Tuning an antibody Fv against a Nocardia ANTAR domain-containing protein

The target was an ANTAR domain-containing protein from Nocardia, possibly a single domain of the full protein. The site spanned helices bearing both hydrophobic and charged side chains, together with adjoining loops.

Target sequence: MSEPERTEALDRQLRLFCHLMLGSADAAEHMMRQIHRHALEHQVGQQDQRSERLRLFGIAADLCGVHPTAPP

Starting Fv: VH: QVQLVQSGAEVKKPGASVKVSCKASGYTEGLYVDNWVRQAPGQGLEWMGWILSDFGATNYAQKVQGRVTMTADTSTSTAYMDLRSLRSDDTAVYYCARESFNVYSWNIDVWGQGTTVTVSS VL: DIVMTQTPLSLSVTPGQPASISCKSSQSLLSSNGETYLYWYLQKPGQPPQLLIYKVSNRFSGVPDRFSGSGSGTDFTLKISRVEAEDVGIYYCMQDFELPLTFGQGTKVEIK

A model of the two together, with the target as the first chain:
Amino acid sequence: MSEPERTEALDRQLRLFCHLMLGSADAAEHMMRQIHRHALEHQVGQQDQRSERLRLFGIAADLCGVHPTAPP
Amino acid sequence: QVQLVQSGAEVKKPGASVKVSCKASGYTEGLYVDNWVRQAPGQGLEWMGWILSDFGATNYAQKVQGRVTMTADTSTSTAYMDLRSLRSDDTAVYYCARESFNVYSWNIDVWGQGTTVTVSS
Amino acid sequence: DIVMTQTPLSLSVTPGQPASISCKSSQSLLSSNGETYLYWYLQKPGQPPQLLIYKVSNRFSGVPDRFSGSGSGTDFTLKISRVEAEDVGIYYCMQDFELPLTFGQGTKVEIK
């Protein structure tokens, strides 16, 4: 998978996550913009793709107000 | 491709509980959502709720809120739906349906074979 | 909740003839991202539902090209250009614009 395809896939995953958490496609779009803005303002650089995925989903969870239960 | 295999048919009395399992035969990379949908005899499809893997976050349809608990065990790739205080109008086929976050297509929609739950006196 | 209304509720079709199913939503399914969250499922006799069309007009993998979806906003149509025996079952539209997910009542398609 090329880098643009990976970035697009991550955005789809984040969008689906927000959609399911917020219960609305439009709310998810507003949240996607907030996630990307937050990620740019707090970027730490020098991250591999796996760490960036975890960081972005962490931001998404926090902004959506979702608190994970105990890990399975 | 992932396949979802559900537990067998159940016959219950009113007031009892039922726990339906849904096991994935393949490994799903990343986050996924398991939806639960039921179908009463001769009726259409009714969404009951979903659970997000790893986070354990859920959203339940208002009609079953308070009577349902959805859980997931990502180590065994198994989702569970526990419906309590059963009534005769809970008689239905119960389906799990998975959405995966790691697909090249726009939507992966995999359904289990269904689990018949009969609630009768 | 978004109400999904299908018409007709039943179709009896001669093999090889076209079929058309209407689905209307109680509010627009168009998101600000330009996508419309309308889906079509087929439930064949004795089987779980299977996805046919996602986001109005996109055929899911393995779905024959005799199936097509169209529409916008609140009005959607599923067409089968030539009905075959394997197309028998109940067709459902579904919205995933907002929770709860809701389905139409179903359209039963039978062969004459």

On the target, the helical part of the site included R12, Q13, L16, F17, H19, L20, M21, A25, D26, E29 and F57, while the loops supplied G23, S24 and V66 to A70. Binder residues carry the label VH or VL, and unlabelled residues belong to the target. Numbering is sequential along each chain and follows no antibody scheme. Every structure and every effect on binding came from a computational prediction, and none was measured. Each variant was built from the current lead, the best design so far, and compared with it.

The first variant carried VL F97V in CDR-L3. The starting Fv could not be placed reliably on the target, so neither this phenylalanine nor any other starting residue had known partners. The edit was computed to be unfavorable. Placement remained uncertain with the smaller, branched valine, and no contact explained the result.

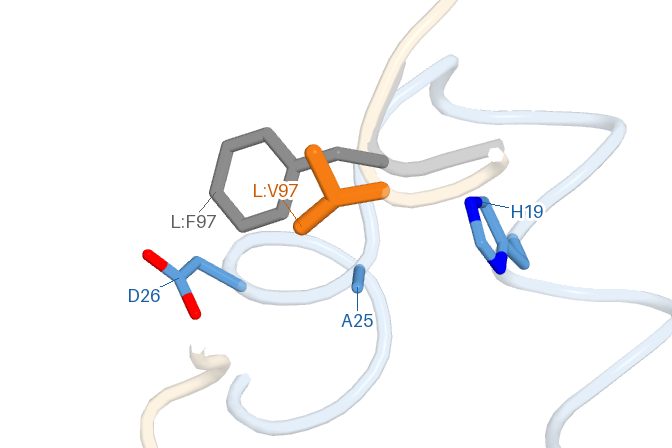
VL F97V is shown near H19, A25 and D26, with the old side chain gray, the new one orange and target residues blue. Only one of the repeated predictions is pictured each time, with dashes for its possible hydrogen bonds; the description keeps to bonds found in a majority of the models.

VH F55N + VH G56V + VL S31G made an aromatic CDR-H2 position polar, gave its neighbor a side chain and removed a hydroxyl from CDR-L1. The calculation disfavored the combination. No dependable binding mode emerged, and the cost could not be assigned to any one edit.

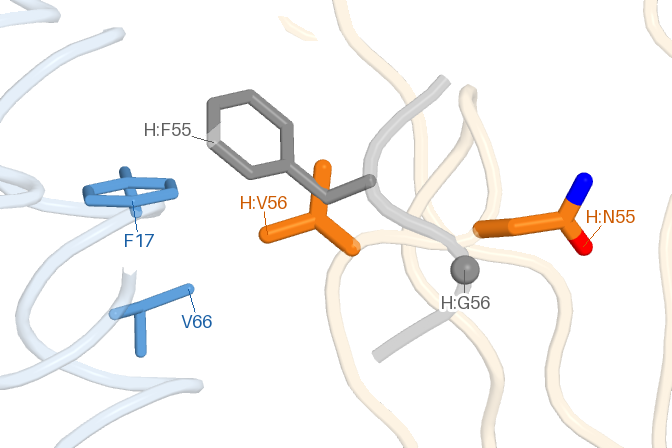
VH F55N + VH G56V appear with F17 and V66, the old binder overlaid on the new pose.

VH V33M + VH L52V + VH A57K lengthened a hydrophobic side chain in CDR-H1, shortened one in CDR-H2 and added a positive charge. Together they were predicted to destabilize the complex. The Fv still had no settled position from which to infer a cause.

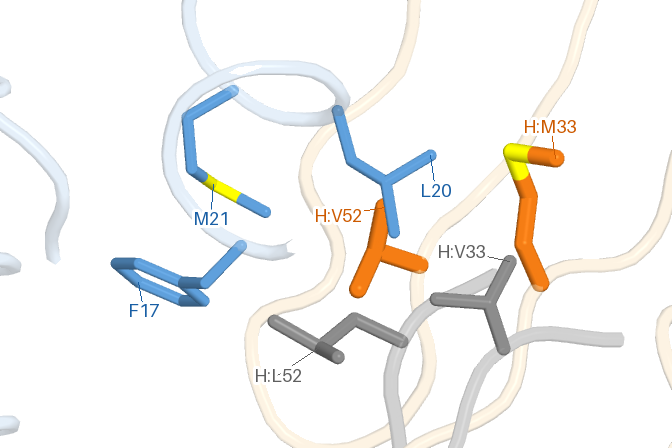
VH L52V + VH V33M are drawn with F17, L20 and M21.

VH G30Y + VH F101Y + VL F97S put tyrosines into CDR-H1 and CDR-H3 and took a ring out of CDR-L3. This set was computed to be unfavorable, and its contacts were unresolved.

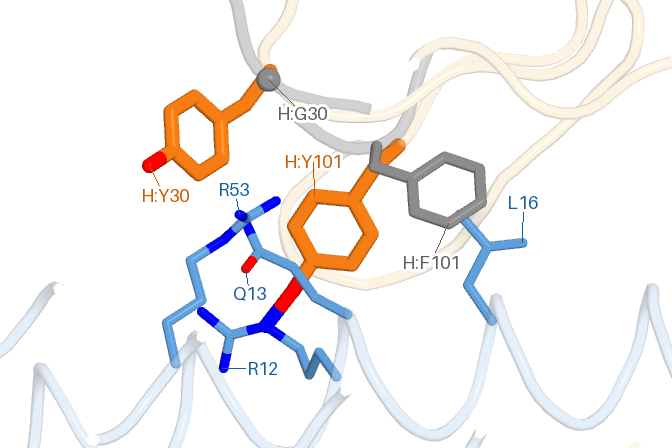
VH F101Y + VH G30Y appear with R12, Q13, L16 and R53, the old binder overlaid on the new pose.

VH L52F exchanged an aliphatic side chain in CDR-H2 for an aromatic one. Predicted binding was essentially unchanged. Extra hydrophobic bulk here was not enough to define an interface.

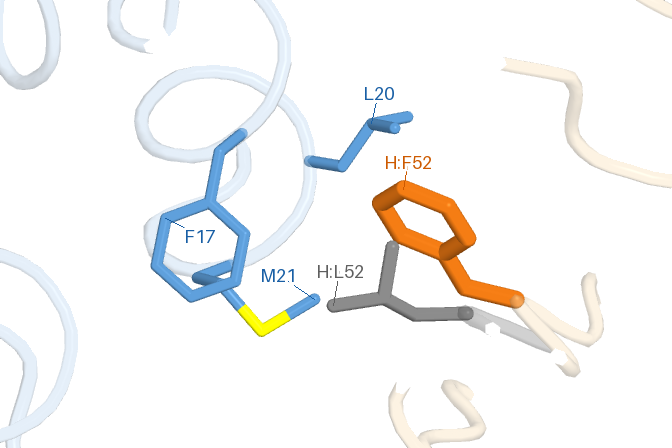
VH L52F is shown beside F17, L20 and M21.

VH F55Y + VL S31A added a hydroxyl to CDR-H2 and removed one from CDR-L1. The calculation was indifferent to the pair. With the orientation still uncertain, two negligible effects could not be told from two opposing ones.

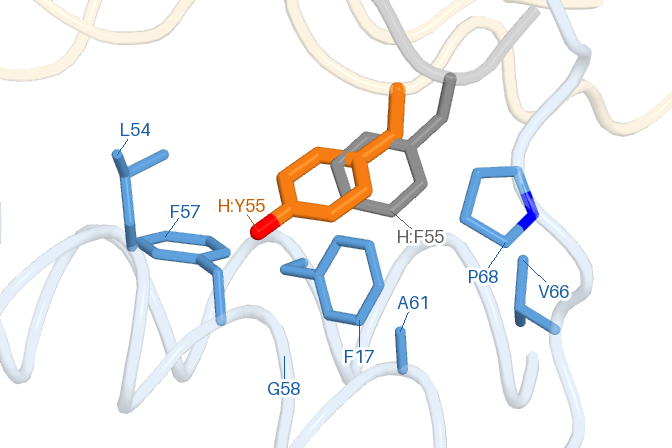
VH F55Y is drawn with target residues including F17, F57, V66 and P68.

VH D54Y + VH E99K + VL Y37Q removed an acid from CDR-H2, reversed a charge in CDR-H3 and replaced a CDR-L1 ring with an amide. Despite the shift toward positive charge, the variant was computed to be about neutral, and it too lacked a reliable placement.

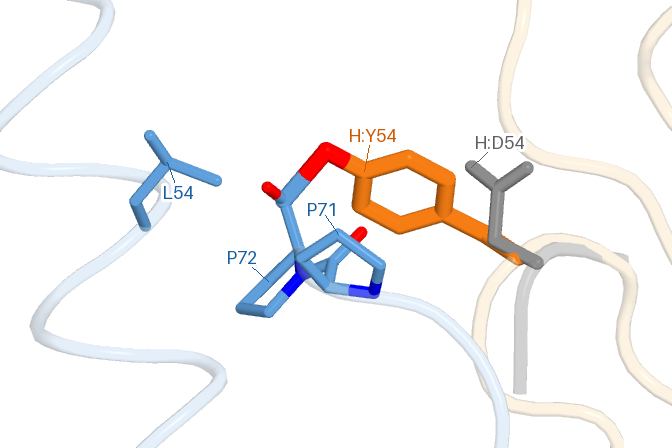
VH D54Y appears alongside L54, P71 and P72.

VL D96Q replaced a carboxylate in CDR-L3 with a longer, uncharged amide. It was predicted neither to stabilize nor to destabilize the complex appreciably. Removing this charge did not settle the binding mode, and the starting Fv remained the current lead.

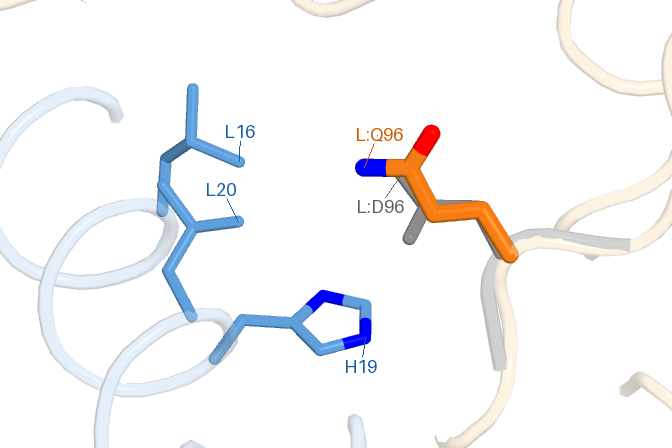
VL D96Q is shown with L16, H19 and L20.

VL D96S + VL F97V + VL L99F reshaped CDR-L3, whose original contacts were unknown, by shrinking two side chains and placing a ring farther along the loop. The calculation strongly favored this variant, which became the current lead.

A defined interface now appeared. VL S96 and VL V97 made backbone hydrogen bonds to H19, and the main chain of VL V97 paired with that of A25. VL F99 lay against H19, L20 and G23, with a main-chain hydrogen bond to the backbone of G23. Such bonds demand a close fit, so the loop probably now matched the turn between the target's helices. No edit could take sole credit, and VL F97V had been disfavored alone, a reminder that an edit tested in isolation can be a poor guide to a combination.

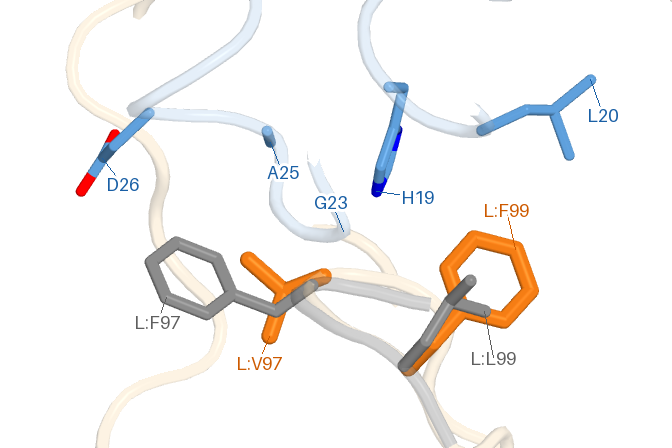
VL F97V + VL L99F are drawn with H19, L20, G23, A25 and D26.

In VH F55Y + VH Y104E, the old CDR-H2 phenylalanine had rested on F17, F57 and P68, while the CDR-H3 tyrosine had no consistent partner. The pair was predicted to stabilize the complex and was carried forward. VH Y55 retained F17 and P68, and VH E104 formed a salt bridge with R12. Elsewhere, the backbones of VH D54 and T69 became hydrogen bonded, and VH F101 reached F17. Giving an exposed arginine an acidic partner was a plausible source of the gain, although the edits were not separated in this background.

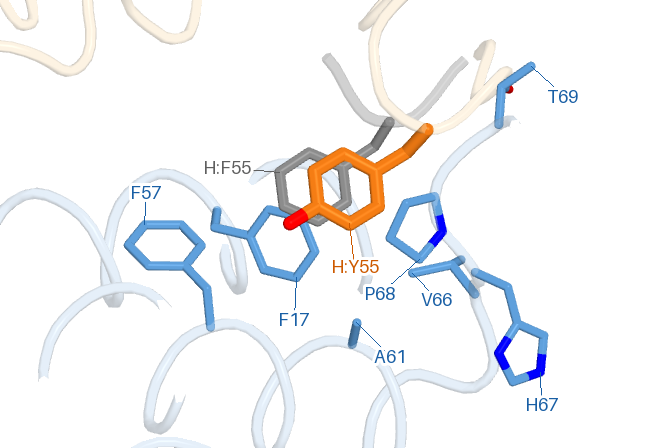
VH F55Y is shown among F17, F57, A61 and V66 to T69.

VH W106D replaced a CDR-H3 tryptophan that had leaned on R12 and L16. The edit was computed to be favorable and joined the current lead. VH D106 stayed against R12 and formed a salt bridge with it, while VH E99 picked up contact with L16. Charge pairing apparently suited R12 better than a large ring did, particularly with another residue covering the leucine.

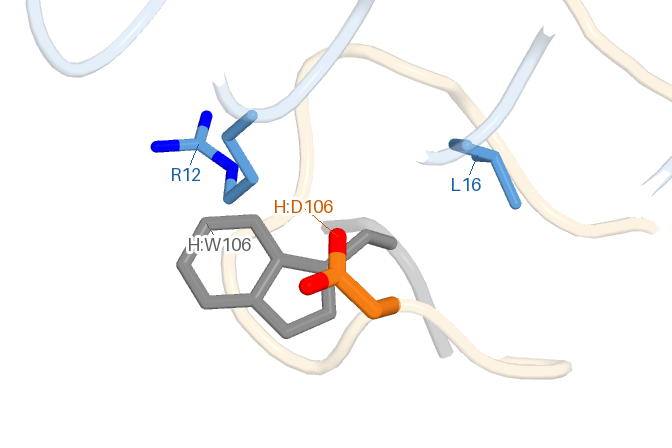
VH W106D appears next to R12 and L16.

VH W50D + VH D54H + VL S32N altered CDR-H2 and CDR-L1. VH W50 had covered L20 and M21, VH D54 had paired with the T69 backbone, and VL S32 had hydrogen bonded to D26. The variant was predicted to destabilize the complex greatly and was dropped. The Fv could no longer be placed reliably. Setting a carboxylate against leucine and methionine would strip away its water without offering a countercharge, unlike the same substitution beside R12. That was a likely cause, but the other edits may have contributed.

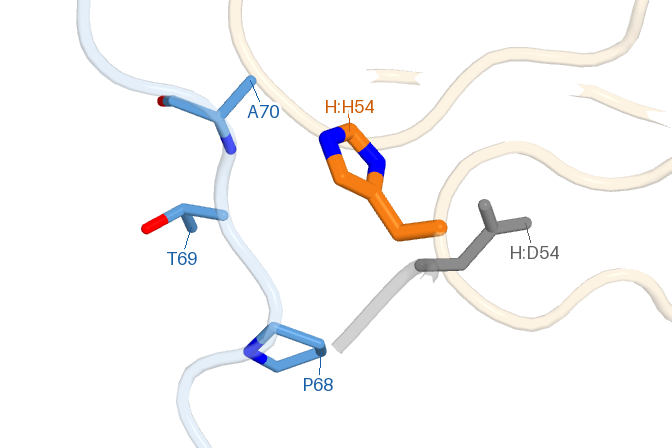
VH D54H is drawn with P68, T69 and A70.

VL Y37R removed a CDR-L1 ring that had been seated on H19 and A25. It was strongly disfavored by the calculation. The arginine only grazed those residues, and VL S31 lost its hydrogen bond to D26. A flexible, charged chain probably could not replace the flat face of tyrosine, which may also have helped position the rest of the loop.

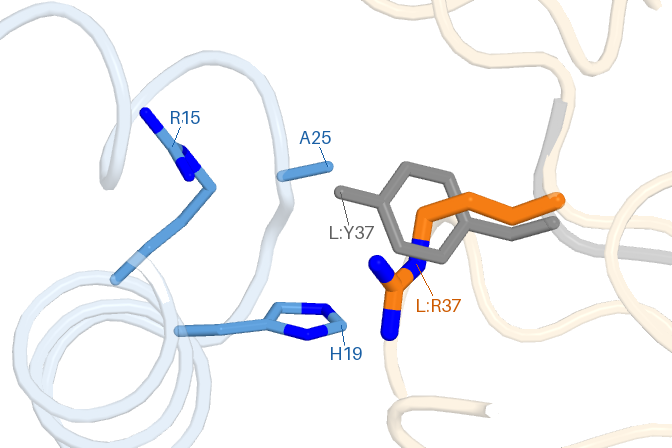
VL Y37R is shown near R15, H19 and A25.

VH L31M changed a CDR-H1 leucine that touched F57. The computed effect was negligible, so the current lead kept leucine. Methionine met F57 as well, suggesting that either medium-sized hydrophobic side chain could serve.

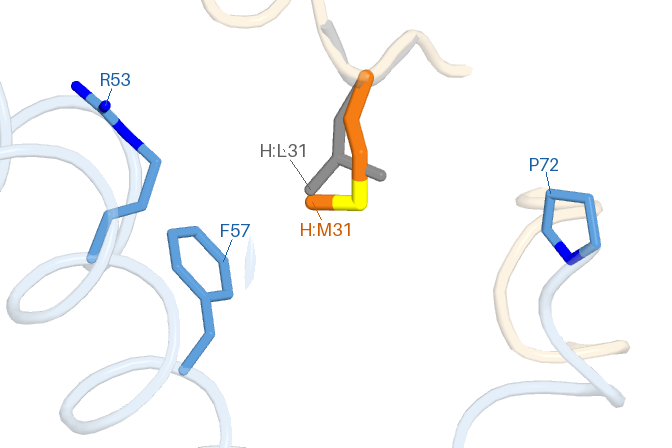
VH L31M appears with R53, F57 and P72.

VH V33N + VH A57L + VL N33Y involved CDR-H1, CDR-H2 and CDR-L1. VH V33 had contacted L20, VH A57 had sat against M21, and VL N33 had both touched and hydrogen bonded to E29. The set was computed to be highly unfavorable, and the defined binding mode disappeared. A polar amide facing L20, crowding at M21 and a bulky ring at E29 were all possible causes, which this variant could not distinguish.

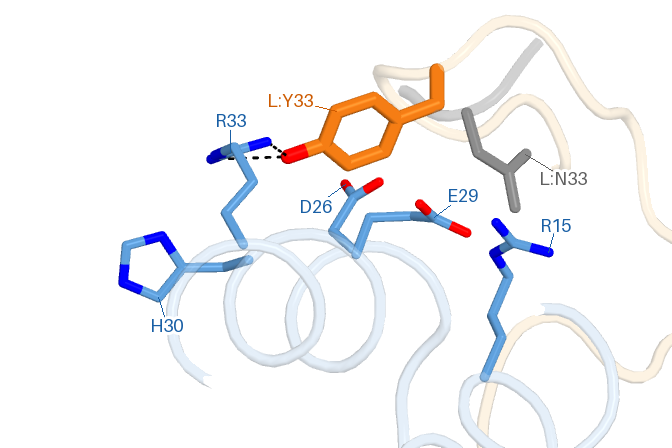
VL N33Y is drawn with R15, D26, E29, H30 and R33.

VH Y55F + VH N102E + VH E104P edited CDR-H2 and CDR-H3. In the current lead, VH Y55 by now lay against F17, V66, H67 and P68, VH N102 hydrogen bonded to Q13, and VH E104 only brushed R12. The calculation disfavored the variant.

VH F55 kept F17 and P68 but traded V66 and H67 for F57 and P72. VH E102 found no lasting partner, and VH P104 rested on R12. VH L31 gained L16 and F17, whereas VH A57 lost M21, VH E99 lost L16 and VH F101 lost F17. The missing Q13 bond and this wider rearrangement may have outweighed the new packing.

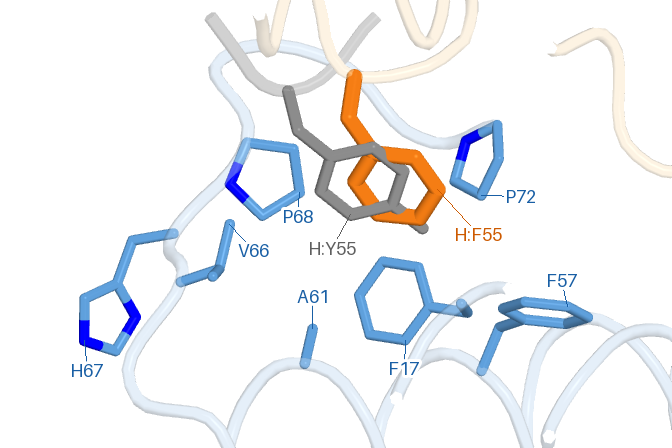
VH Y55F is shown with target residues including F17, F57, V66, H67, P68 and P72.

VL S32G removed the side chain of a CDR-L1 serine that engaged D26 through both side-chain and backbone hydrogen bonding. Predicted stability stayed about the same, and the edit was not kept. Glycine preserved the backbone bond, so the hydroxyl appeared dispensable.

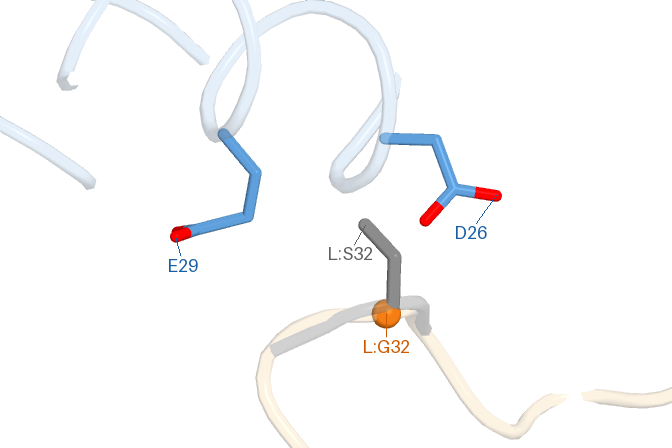
VL S32G appears beside D26 and E29.

VH Y55I + VH F101W changed the CDR-H2 tyrosine that spanned F17 and V66 to P68, and the CDR-H3 phenylalanine that sat among Q13, L16, F17 and L20. The pair was predicted to destabilize the complex severely. VH I55 held only F17, while VH W101 kept the old partners and added a backbone hydrogen bond to R12. The bond between VH D54 and T69 disappeared, as did the contact of VL Y37 with H19. Isoleucine may have released the target loop, or the larger indole may have displaced the Fv. In either case, the added hydrogen bond did not compensate.

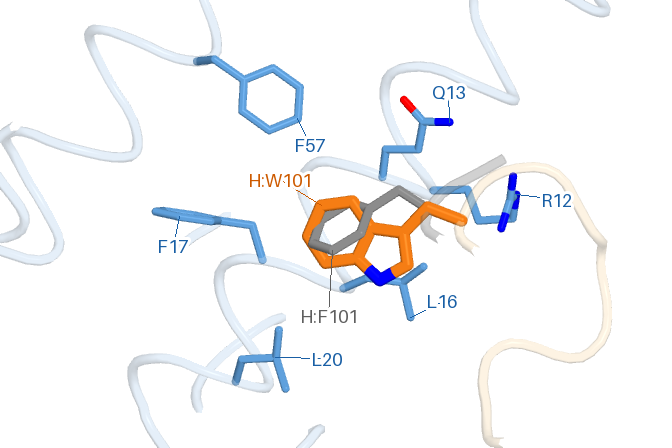
VH F101W is drawn among R12, Q13, L16, F17, L20 and F57.

The best design overall therefore carried VH F55Y + VH Y104E + VH W106D + VL D96S + VL F97V + VL L99F. The calculation strongly favored it over the starting Fv, and its interface was predicted with confidence.

Final Fv: VH: QVQLVQSGAEVKKPGASVKVSCKASGYTEGLYVDNWVRQAPGQGLEWMGWILSDYGATNYAQKVQGRVTMTADTSTSTAYMDLRSLRSDDTAVYYCARESFNVESDNIDVWGQGTTVTVSS VL: DIVMTQTPLSLSVTPGQPASISCKSSQSLLSSNGETYLYWYLQKPGQPPQLLIYKVSNRFSGVPDRFSGSGSGTDFTLKISRVEAEDVGIYYCMQSVEFPLTFGQGTKVEIK

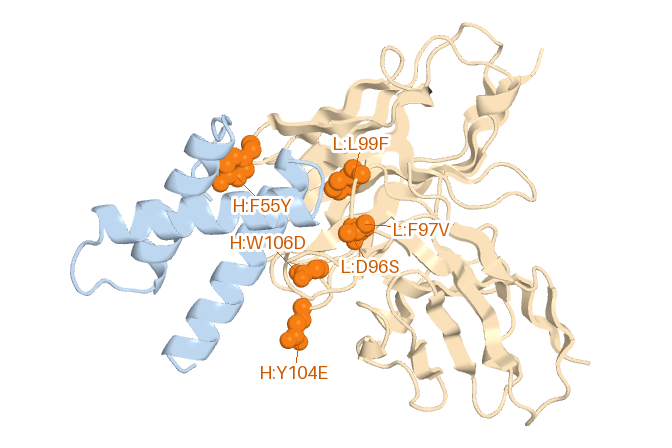
The whole final complex is shown with the target pale blue, the binder pale orange and the side chains that differ from the start as orange spheres.

In the light chain, the predictions favored a CDR-L3 that fitted closely against H19 to A25, with small side chains at VL 96 and VL 97 and phenylalanine at VL 99, taken as a set. They favored keeping tyrosine at VL 37 against H19 and A25. Small polar residues at VL 31 and VL 33 supplied hydrogen bonds to D26 and E29, while VL 32 tolerated glycine.

In the heavy chain, the favored design covered F17, L20 and M21 with the hydrophobic VH V33, VH W50, VH L52, VH A57 and VH F101, and met F57 with leucine at VH 31, where methionine also served. Tyrosine at VH 55 bridged F17 and the loop around P68, an amide at VH 102 met Q13, and aspartate at VH 106 paired with R12. The clearest single edit to avoid was arginine at VL 37. With less certainty, because the edits came in groups, the predictions also argued against polar or charged residues facing L20 and M21, giving up the Q13 hydrogen bond, and removing the ring at VH 55 while enlarging the one at VH 101.